# Editing a minibinder against a FeoA-like protein

The target is the ferrous iron transporter FeoA-like domain-containing protein from the Terrabacteria group.

Target sequence: MTLDELPRSGRAMVTGLDASGAARRRLMDLGVLPGVEVTAEGTSPLGDPTAYRVRDTVIALRRVQARGIHVVLWGER

Starting binder: SISKEMIAYALGVIFDEIKKNNLEEGDKILVVFKGSKETLLVEITKAKRKIDPDTKKPWYRFTFLIINLKTGKPKTVIADVDIVQ

Predicted starting complex, target first:
């Protein structure tokens, strides 16, 4: 699944990024890395952007960015 | 405190304002929630302009400080905004 499909309060682990080169580096600089947990914090009622928590940082991504981030649901008990 | 829904809405507003008005570091907006009578101050505390070396297109990394003026509680959000020119 892709990060934009993560429901509010959903937790996922990043498995891959579609972007290459500088665009990939931009996401990695924000903390979006394979193996990192991401939590969806909420989407603007205006439709974009969505706030995500990555480690101790909250970032805002537009759907066009988030659809290029592949994730799996974070296993939890 | 600032609810996650209020933060998400305020982010949508400032994204739109950046596109319309070329906001920069130090610029502020107010986001008013009529139902709760709360007001968020959204300040651009950092704006770094960069050039993508592959596409040669400019983009900004913004740091937003979002403050509920009723409670004084802050929240920091980082976002990249692509500039179309």
């Amino acid at each position: 699944m892709t990060l934009d499909e993560l429901p509010r309060s959903g937790r996922a682990m990043v498995t891959g990024l579609d972007a290459s080169g500088a665009a990939r580096r931009r996401l990695m600089d924000l903390g979006v890395l394979p193996g990192v947990e991401v939590t969806a914090e909420g989407t603007s009622p205006l439709g974009d952007p969505t706030a995500y928590r990555v480690r101790d940082t909250v970032i805002a991504l537009r759907r066009v960015q988030a659809r290029g981030i592949h994730v799996v649901l974070w296993g939890e008990r | 405190s600032i609810s996650k829904e209020m933060i998400a809405y305020a982010l949508g507003v400032i994204f739109d304002e950046i596109k319309k008005n070329n906001l920069e570091e130090g610029d502020k907006i107010l986001v008013v929630f009529k139902g709760s009578k709360e007001t968020l101050l959204v300040e651009i505390t950092k704006a770094k302009r960069k050039i993508d070396p592959d596409t040669k297109k400019p983009w900004y990394r913004f740091t937003f400080l979002i403050i509920n003026l009723k409670t004084g509680k802050p929240k920091t959000v980082i976002a990249d905004v692509d500039i179309v020119q």

All structures and binding changes described here are computed predictions, not lab measurements.

## 1. D54V

The short version for D54V: predicted binding is worse than for the starting design. Binder D54 sits in a loop and hydrogen bonds to the backbone of target A22. A valine side chain cannot make that bond, which may be the cost, although the variant has no reliable pose to confirm it. The starting design remains the running best.

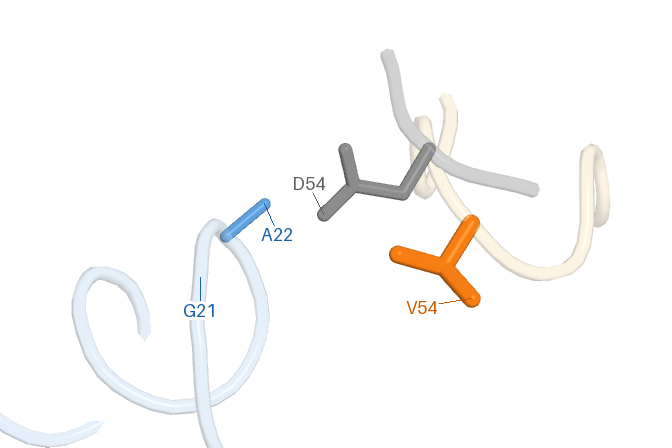
D54V beside target G21 and A22, with the old side chain in gray, the new one in orange and target residues in blue. In every panel, a dashed line is a polar contact in that particular model; the text counts only contacts that most of the models share.

## 2. A8S/P53R

Relative to the running best, A8S/P53R is predicted to bind worse. Binder A8, in helix 1, rests against target G42 and T43, while binder loop residue P53 touches target A22. One small nonpolar contact residue becomes polar, and the other becomes long and charged. The resulting complex is too uncertain to read, so neither edit can take the blame alone. Both are dropped.

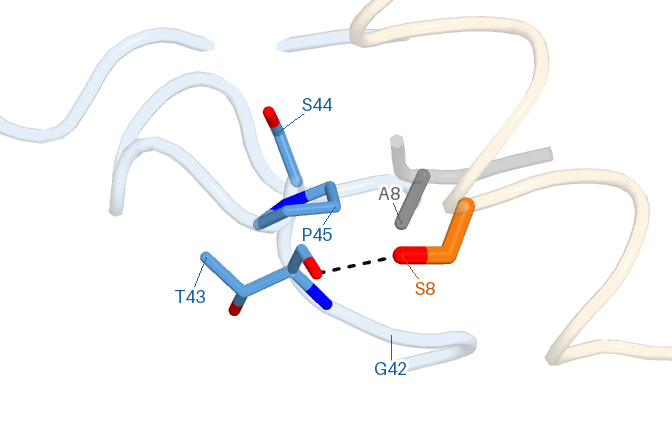
A8S alongside target G42, T43, S44 and P45.

## 3. L11K

Computed against the running best, L11K comes out strongly negative for binding. Binder L11 extends from helix 1 onto target P49 and A60, both nonpolar. The variant cannot be placed with confidence, but a plausible explanation is that lysine brings a charge onto a patch with nothing to compensate it. Leucine stays.

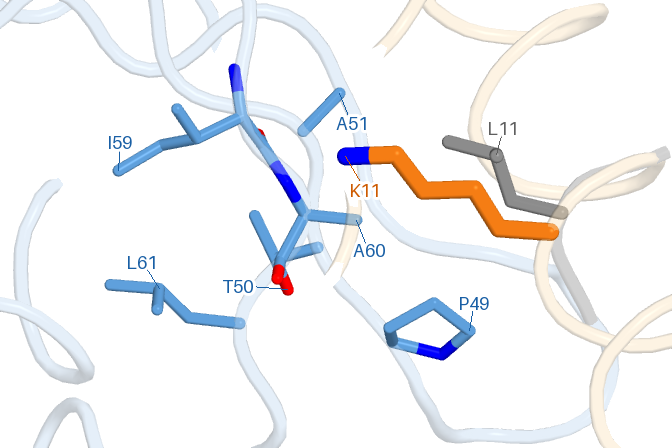
The L11K variant laid onto the earlier pose, near target P49, A51, I59 and A60.

## 4. R61H

The modelled interaction of the R61H variant loses a lot of strength against the running best. From strand 3, binder R61 hydrogen bonds to the backbone of target R26 and lies against target L30. Histidine is shorter and probably cannot reach far enough to do both jobs. No dependable pose emerges, and the edit is discarded.

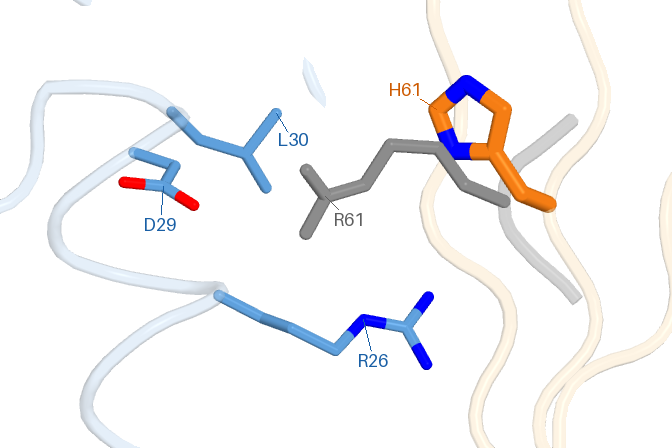
R61H with target R26, D29 and L30.

## 5. V77K

The short version for V77K: expect much worse binding. Binder V77, on strand 4, nestles against target V58, I59 and A60, right beside the backbone hydrogen bonds joining the two proteins. A long, charged side chain may disrupt that close fit, though the variant's placement is too uncertain to show it. Valine is retained.

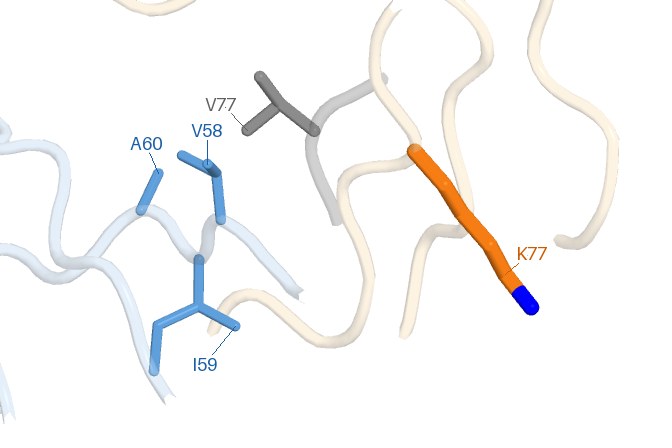
V77K next to target V58, I59 and A60.

## 6. K19E

Relative to the running best, K19E is predicted to bind better. Binder K19, in helix 1, has no consistent target contact, whereas E19 forms a salt bridge with target R62. Reversing the charge gives that arginine a complementary partner, which likely explains the gain even though binder A79 eases away from target A60. K19E is carried forward as the running best.

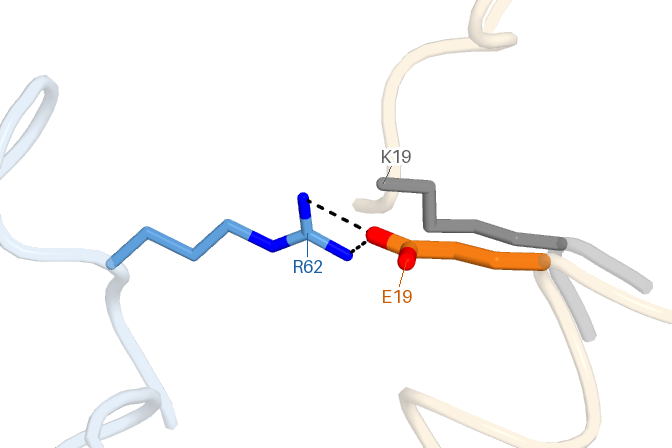
K19E and target R62.

## 7. I14N/I83D

Computed against the running best, I14N/I83D is essentially flat for binding. In helix 1, binder N14 touches target L46, where I14 has no regular partner. Binder loop position 83 makes no lasting contact with either side chain.

The pose also shifts: binder Y9 gains hydrogen bonds and packing with target R62, while binder K4 and A8 let go of target E41, G42 and T43. These changes may cancel out. The edits are not kept.

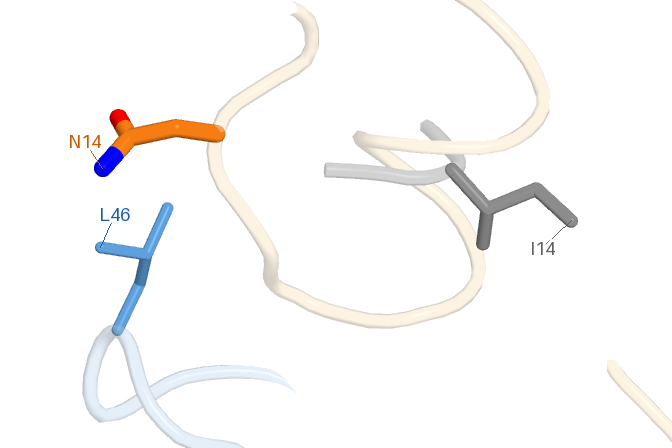
I14N near target L46, with the old binder laid onto the new pose.

## 8. W59H/A79S

The predicted interaction of W59H/A79S is far weaker than that of the running best. Binder W59, on strand 3, lies against target R26, and H59 keeps that contact while adding a hydrogen bond. Binder position 79, on strand 4, only grazes target A60 before and after.

Elsewhere, binder D52 gains a salt bridge to target R26, but binder R61 loses one to target D29, and binder Y9 leaves target L46. Tryptophan's broad face may matter more than an extra hydrogen bond, but the paired edits leave that open. Neither is kept.

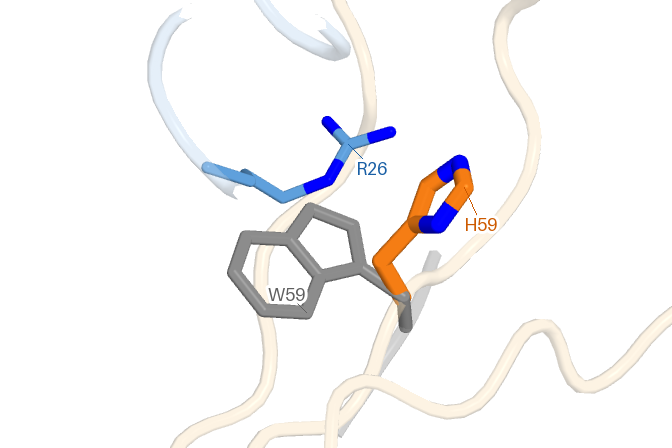
W59H beside target R26.

## 9. Y9K/F15E

The short version for Y9K/F15E: much worse predicted binding. Both edits remove aromatic rings from helix 1. Binder Y9 covers target P45 and L46, while K9 merely brushes P45. Binder F15 contacts target P49, A60 and R62, while E15 keeps P49, loses A60 and forms a salt bridge with R62. The new charge pair apparently cannot repay the lost nonpolar packing, though either edit could dominate. Both rings stay.

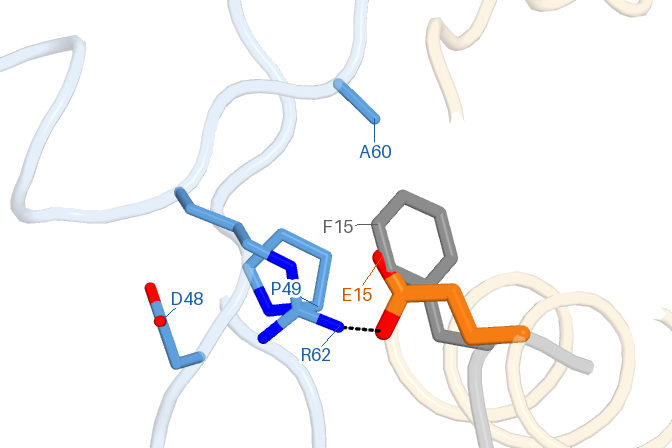
F15E among target D48, P49, A60 and R62.

## 10. K4H

Relative to the running best, K4H is predicted to bind much better. Binder position 4, early in helix 1, leans on target E41 as either lysine or histidine. Nearby, binder A8 trades target G42 for S44, and binder L11 loses its contacts with target P49 and A60.

Those contacts do not explain so large a gain. One possibility is that it helps to remove a positive charge near target R8, the salt bridge partner of binder E5. The running best now carries K4H/K19E.

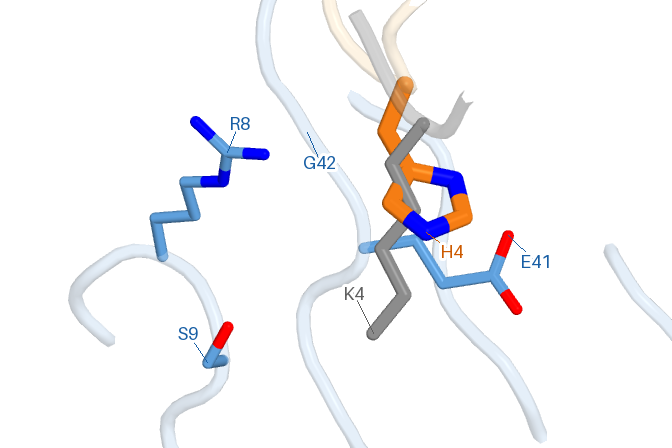
K4H with target R8, S9, E41 and G42.

## 11. K75G

Computed against the running best, K75G is strongly negative for binding. Binder K75, on strand 4, forms a salt bridge with target E41 and rests on target V58, despite lying near the like charge of target R53. Glycine keeps none of these contacts. The pose shifts, and binder V77 separates from target I59. Glycine's flexibility may also loosen the strand, so lysine could be doing several jobs. It stays.

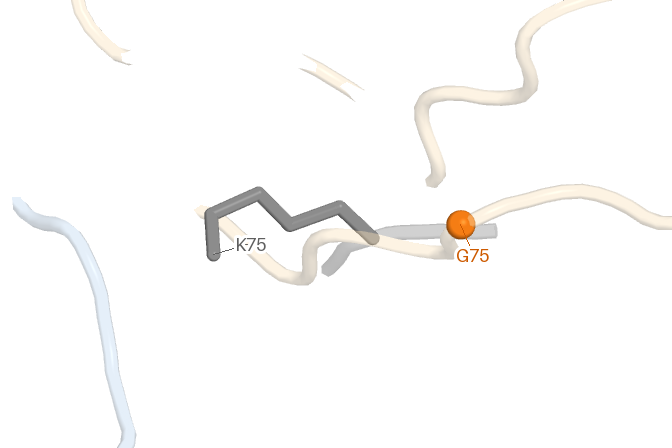
K75G with the old binder laid onto the new pose and no target residue close enough to draw.

## 12. H4L

The modelled interaction of the H4L variant loses strength against the running best. Binder L4 sits against target E41 just as H4 does, so the contacts offer no clear cause. A purely nonpolar side chain may be less comfortable among the charged residues here. The running best is unchanged.

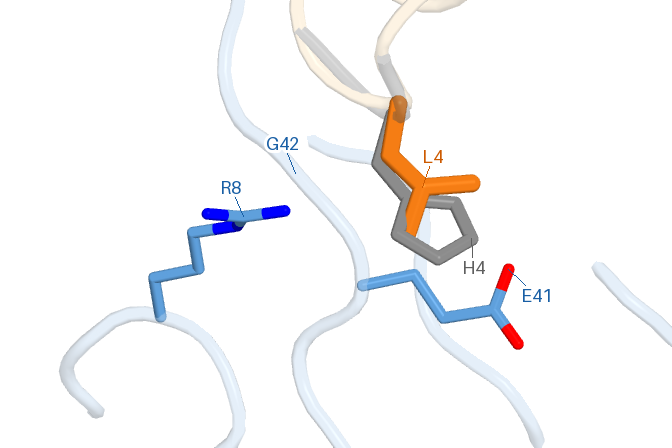
H4L near target R8, E41 and G42.

## 13. D80M

The short version for D80M: expect far worse binding. Binder D80, on strand 4, lies against target R26 and forms a salt bridge with it. M80 instead contacts target L30 and T57 and makes backbone hydrogen bonds with target V58 and A60.

Those are the usual partners of binder I78, which suggests that the strand has slipped by two residues. The aspartate's charge pair may help hold it in register. Binder K75 also loses its bridge to target E41, and the edit is dropped.

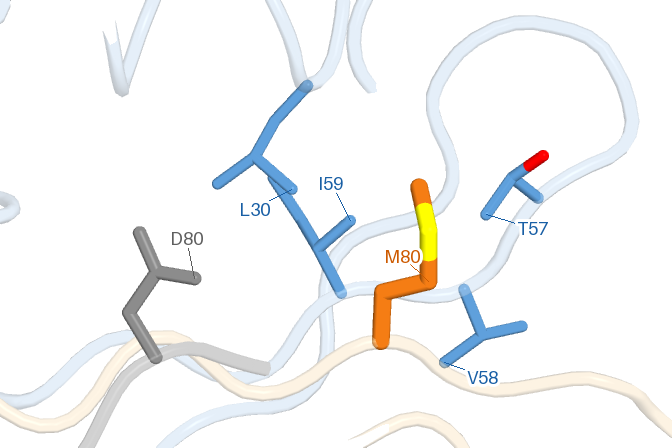
D80M with target L30, T57, V58 and I59, the old binder laid onto the new pose.

## 14. D52Y

Relative to the running best, D52Y is predicted to bind much worse. Binder D52, on strand 2, only skims target A22 and A23, and the variant gives no trustworthy pose. Such light contacts explain little. Tyrosine might crowd the site or disturb the adjoining binder loop that carries P53 and D54. Aspartate is retained.

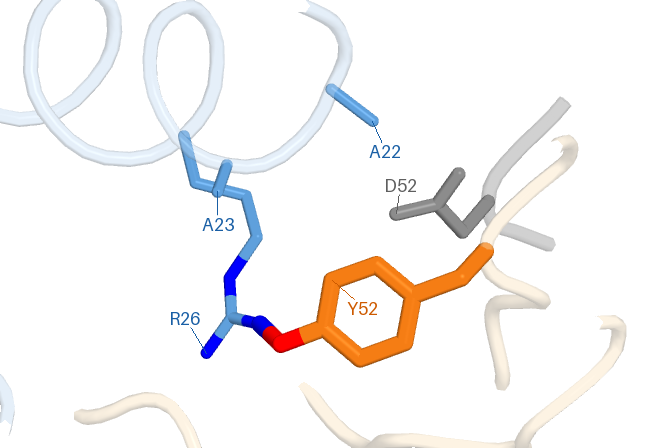
D52Y beside target A22, A23 and R26.

## 15. R61Q

Computed against the running best, R61Q comes out heavily negative for binding. Binder Q61 still touches target L30 but lacks arginine's hydrogen bond to the backbone of target R26. The salt bridge from binder K75 to target E41 disappears too. Together with R61H, this suggests that polarity alone is insufficient and that arginine's reach or charge matters. R61 stays.

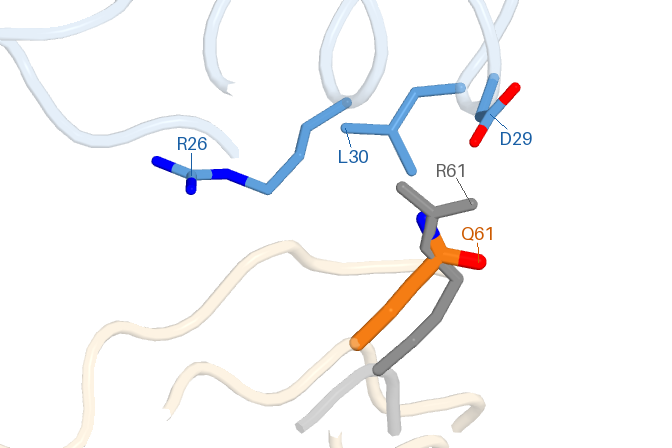
R61Q with target R26, D29 and L30.

## 16. F15Y/A79T

The predicted interaction of F15Y/A79T is much weaker than that of the running best. Binder F15 lies on target P49 and A60, whereas Y15 lies on P49 and R62. Binder T79 presses against target A60 and hydrogen bonds to its backbone, where A79 hardly makes contact.

Meanwhile, binder Y9 loses target L46 and binder K75 loses its bridge to target E41. The added bulk may unsettle the fit around target A60, but the two edits cannot be separated. Both are discarded.

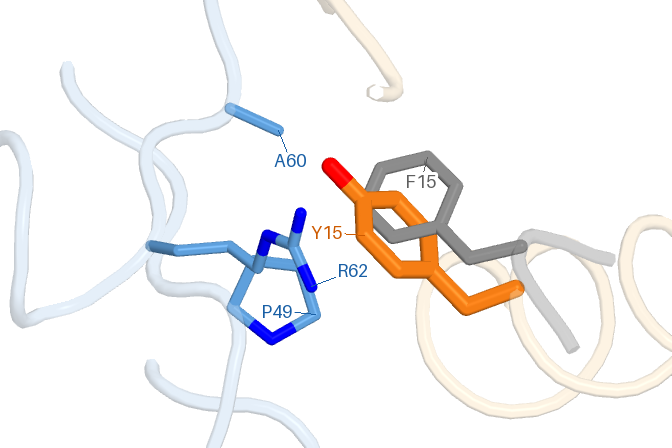
F15Y against target P49, A60 and R62.

## 17. A8I/I78V

The short version for A8I/I78V: a large drop in predicted binding. Binder A8 fits against target T43 and S44, while the larger I8 contacts target E41, G42 and T43. On strand 4, binder V78 keeps the backbone hydrogen bonds to target V58 and A60 and the contact with target L30, but no longer reaches target T57. Crowding under the helix, thinner packing along the strand, or both could be responsible. Neither edit is kept.

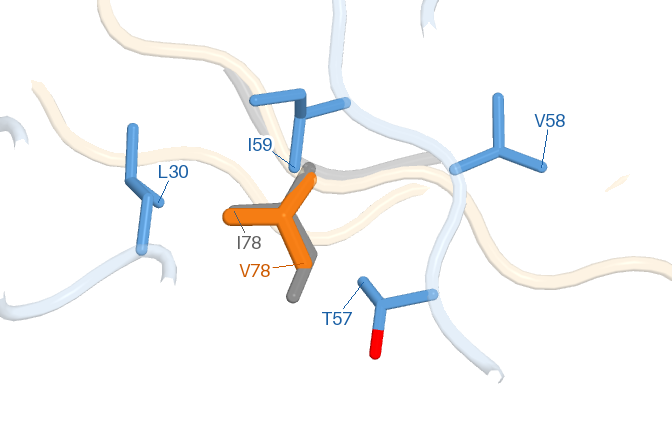
I78V with target L30, T57, V58 and I59.

## 18. H4D/V81I

Relative to the running best, H4D/V81I is predicted to bind better. Binder D4 keeps histidine's contact with target E41, even though this brings two negative charges close together. On strand 4, binder I81 just reaches target R26, where V81 has no consistent contact.

The contacts give no obvious reason for the gain. Nearby target R8 may offset the repulsion, or the isoleucine may supply the benefit. Both edits join K19E in the running best.

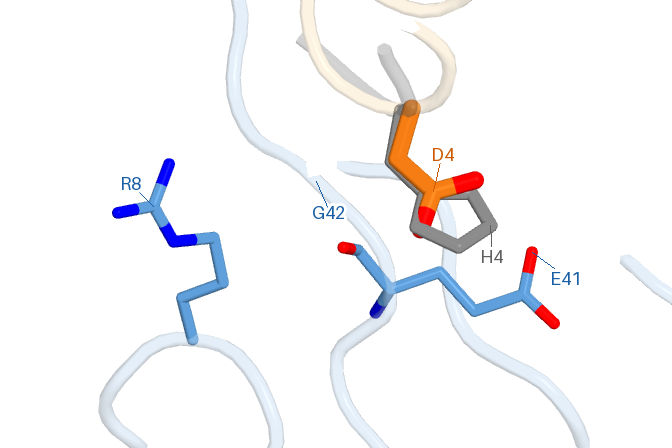
H4D near target R8, E41 and G42.

## 19. A79E

Computed against the running best, A79E is strongly negative for binding. Binder A79 makes only glancing contact with target A60, but it directly follows binder I78 in the paired strand. There may be no room for a larger, charged side chain, although the variant yields no reliable pose to check. The edit is dropped.

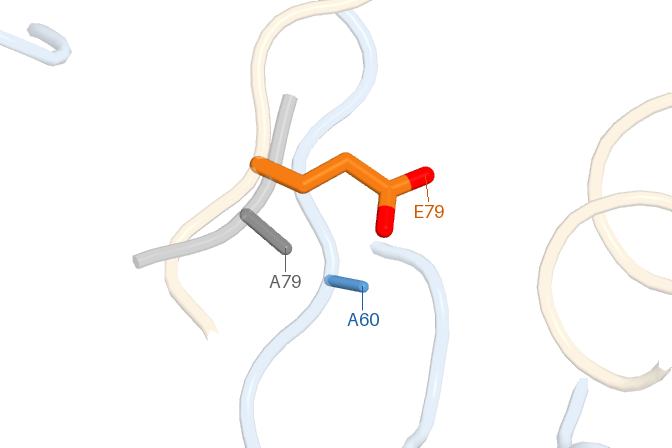
A79E beside target A60.

## The overall best design

The best design is variant 18, which carries K4D/K19E/V81I relative to the start. It is predicted to bind far better than the starting binder, and its interface is modelled with confidence.

Final binder: SISDEMIAYALGVIFDEIEKNNLEEGDKILVVFKGSKETLLVEITKAKRKIDPDTKKPWYRFTFLIINLKTGKPKTVIADIDIVQ

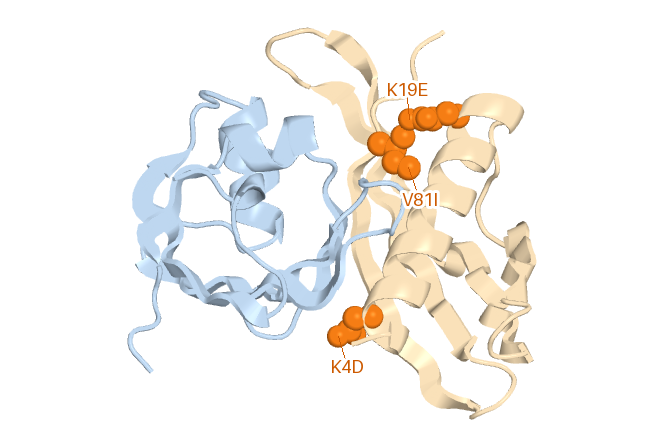
The whole final complex, with the target in pale blue, the binder in pale orange and the side chains changed by K4D/K19E/V81I as orange spheres.

## What this target wants from a binder

The predictions favor a binder strand that pairs with the backbone of target V58 and A60. Binder I78 supplies those hydrogen bonds, flanked by nonpolar V77 and small A79. Salt bridges sit on either side, from binder K75 to target E41 and from binder D80 and D82 to target R26. Around that same arginine, the favored designs keep the broad ring of binder W59 and the long, hydrogen-bonding side chain of binder R61. They also keep binder D52, P53 and D54 near target A22.

Along helix 1, the predictions favor a small residue at binder position 8, aromatics at 9 and 15 over target P45, L46 and P49, and glutamate at 19 for target R62. Binder E5 pairs with target R8, though it is never varied. At binder position 4, histidine beats lysine and leucine, while aspartate is supported only in combination with V81I.

The predictions argue against lysine at binder positions 11 and 77, shorter replacements for R61, and stripping the charged side chains from K75 or D80. Every variant that enlarges binder A79 also fares much worse, although only A79E tests that alone. Be wary of trading away packing for a new hydrogen bond or salt bridge, since several variants gain one and still lose predicted binding.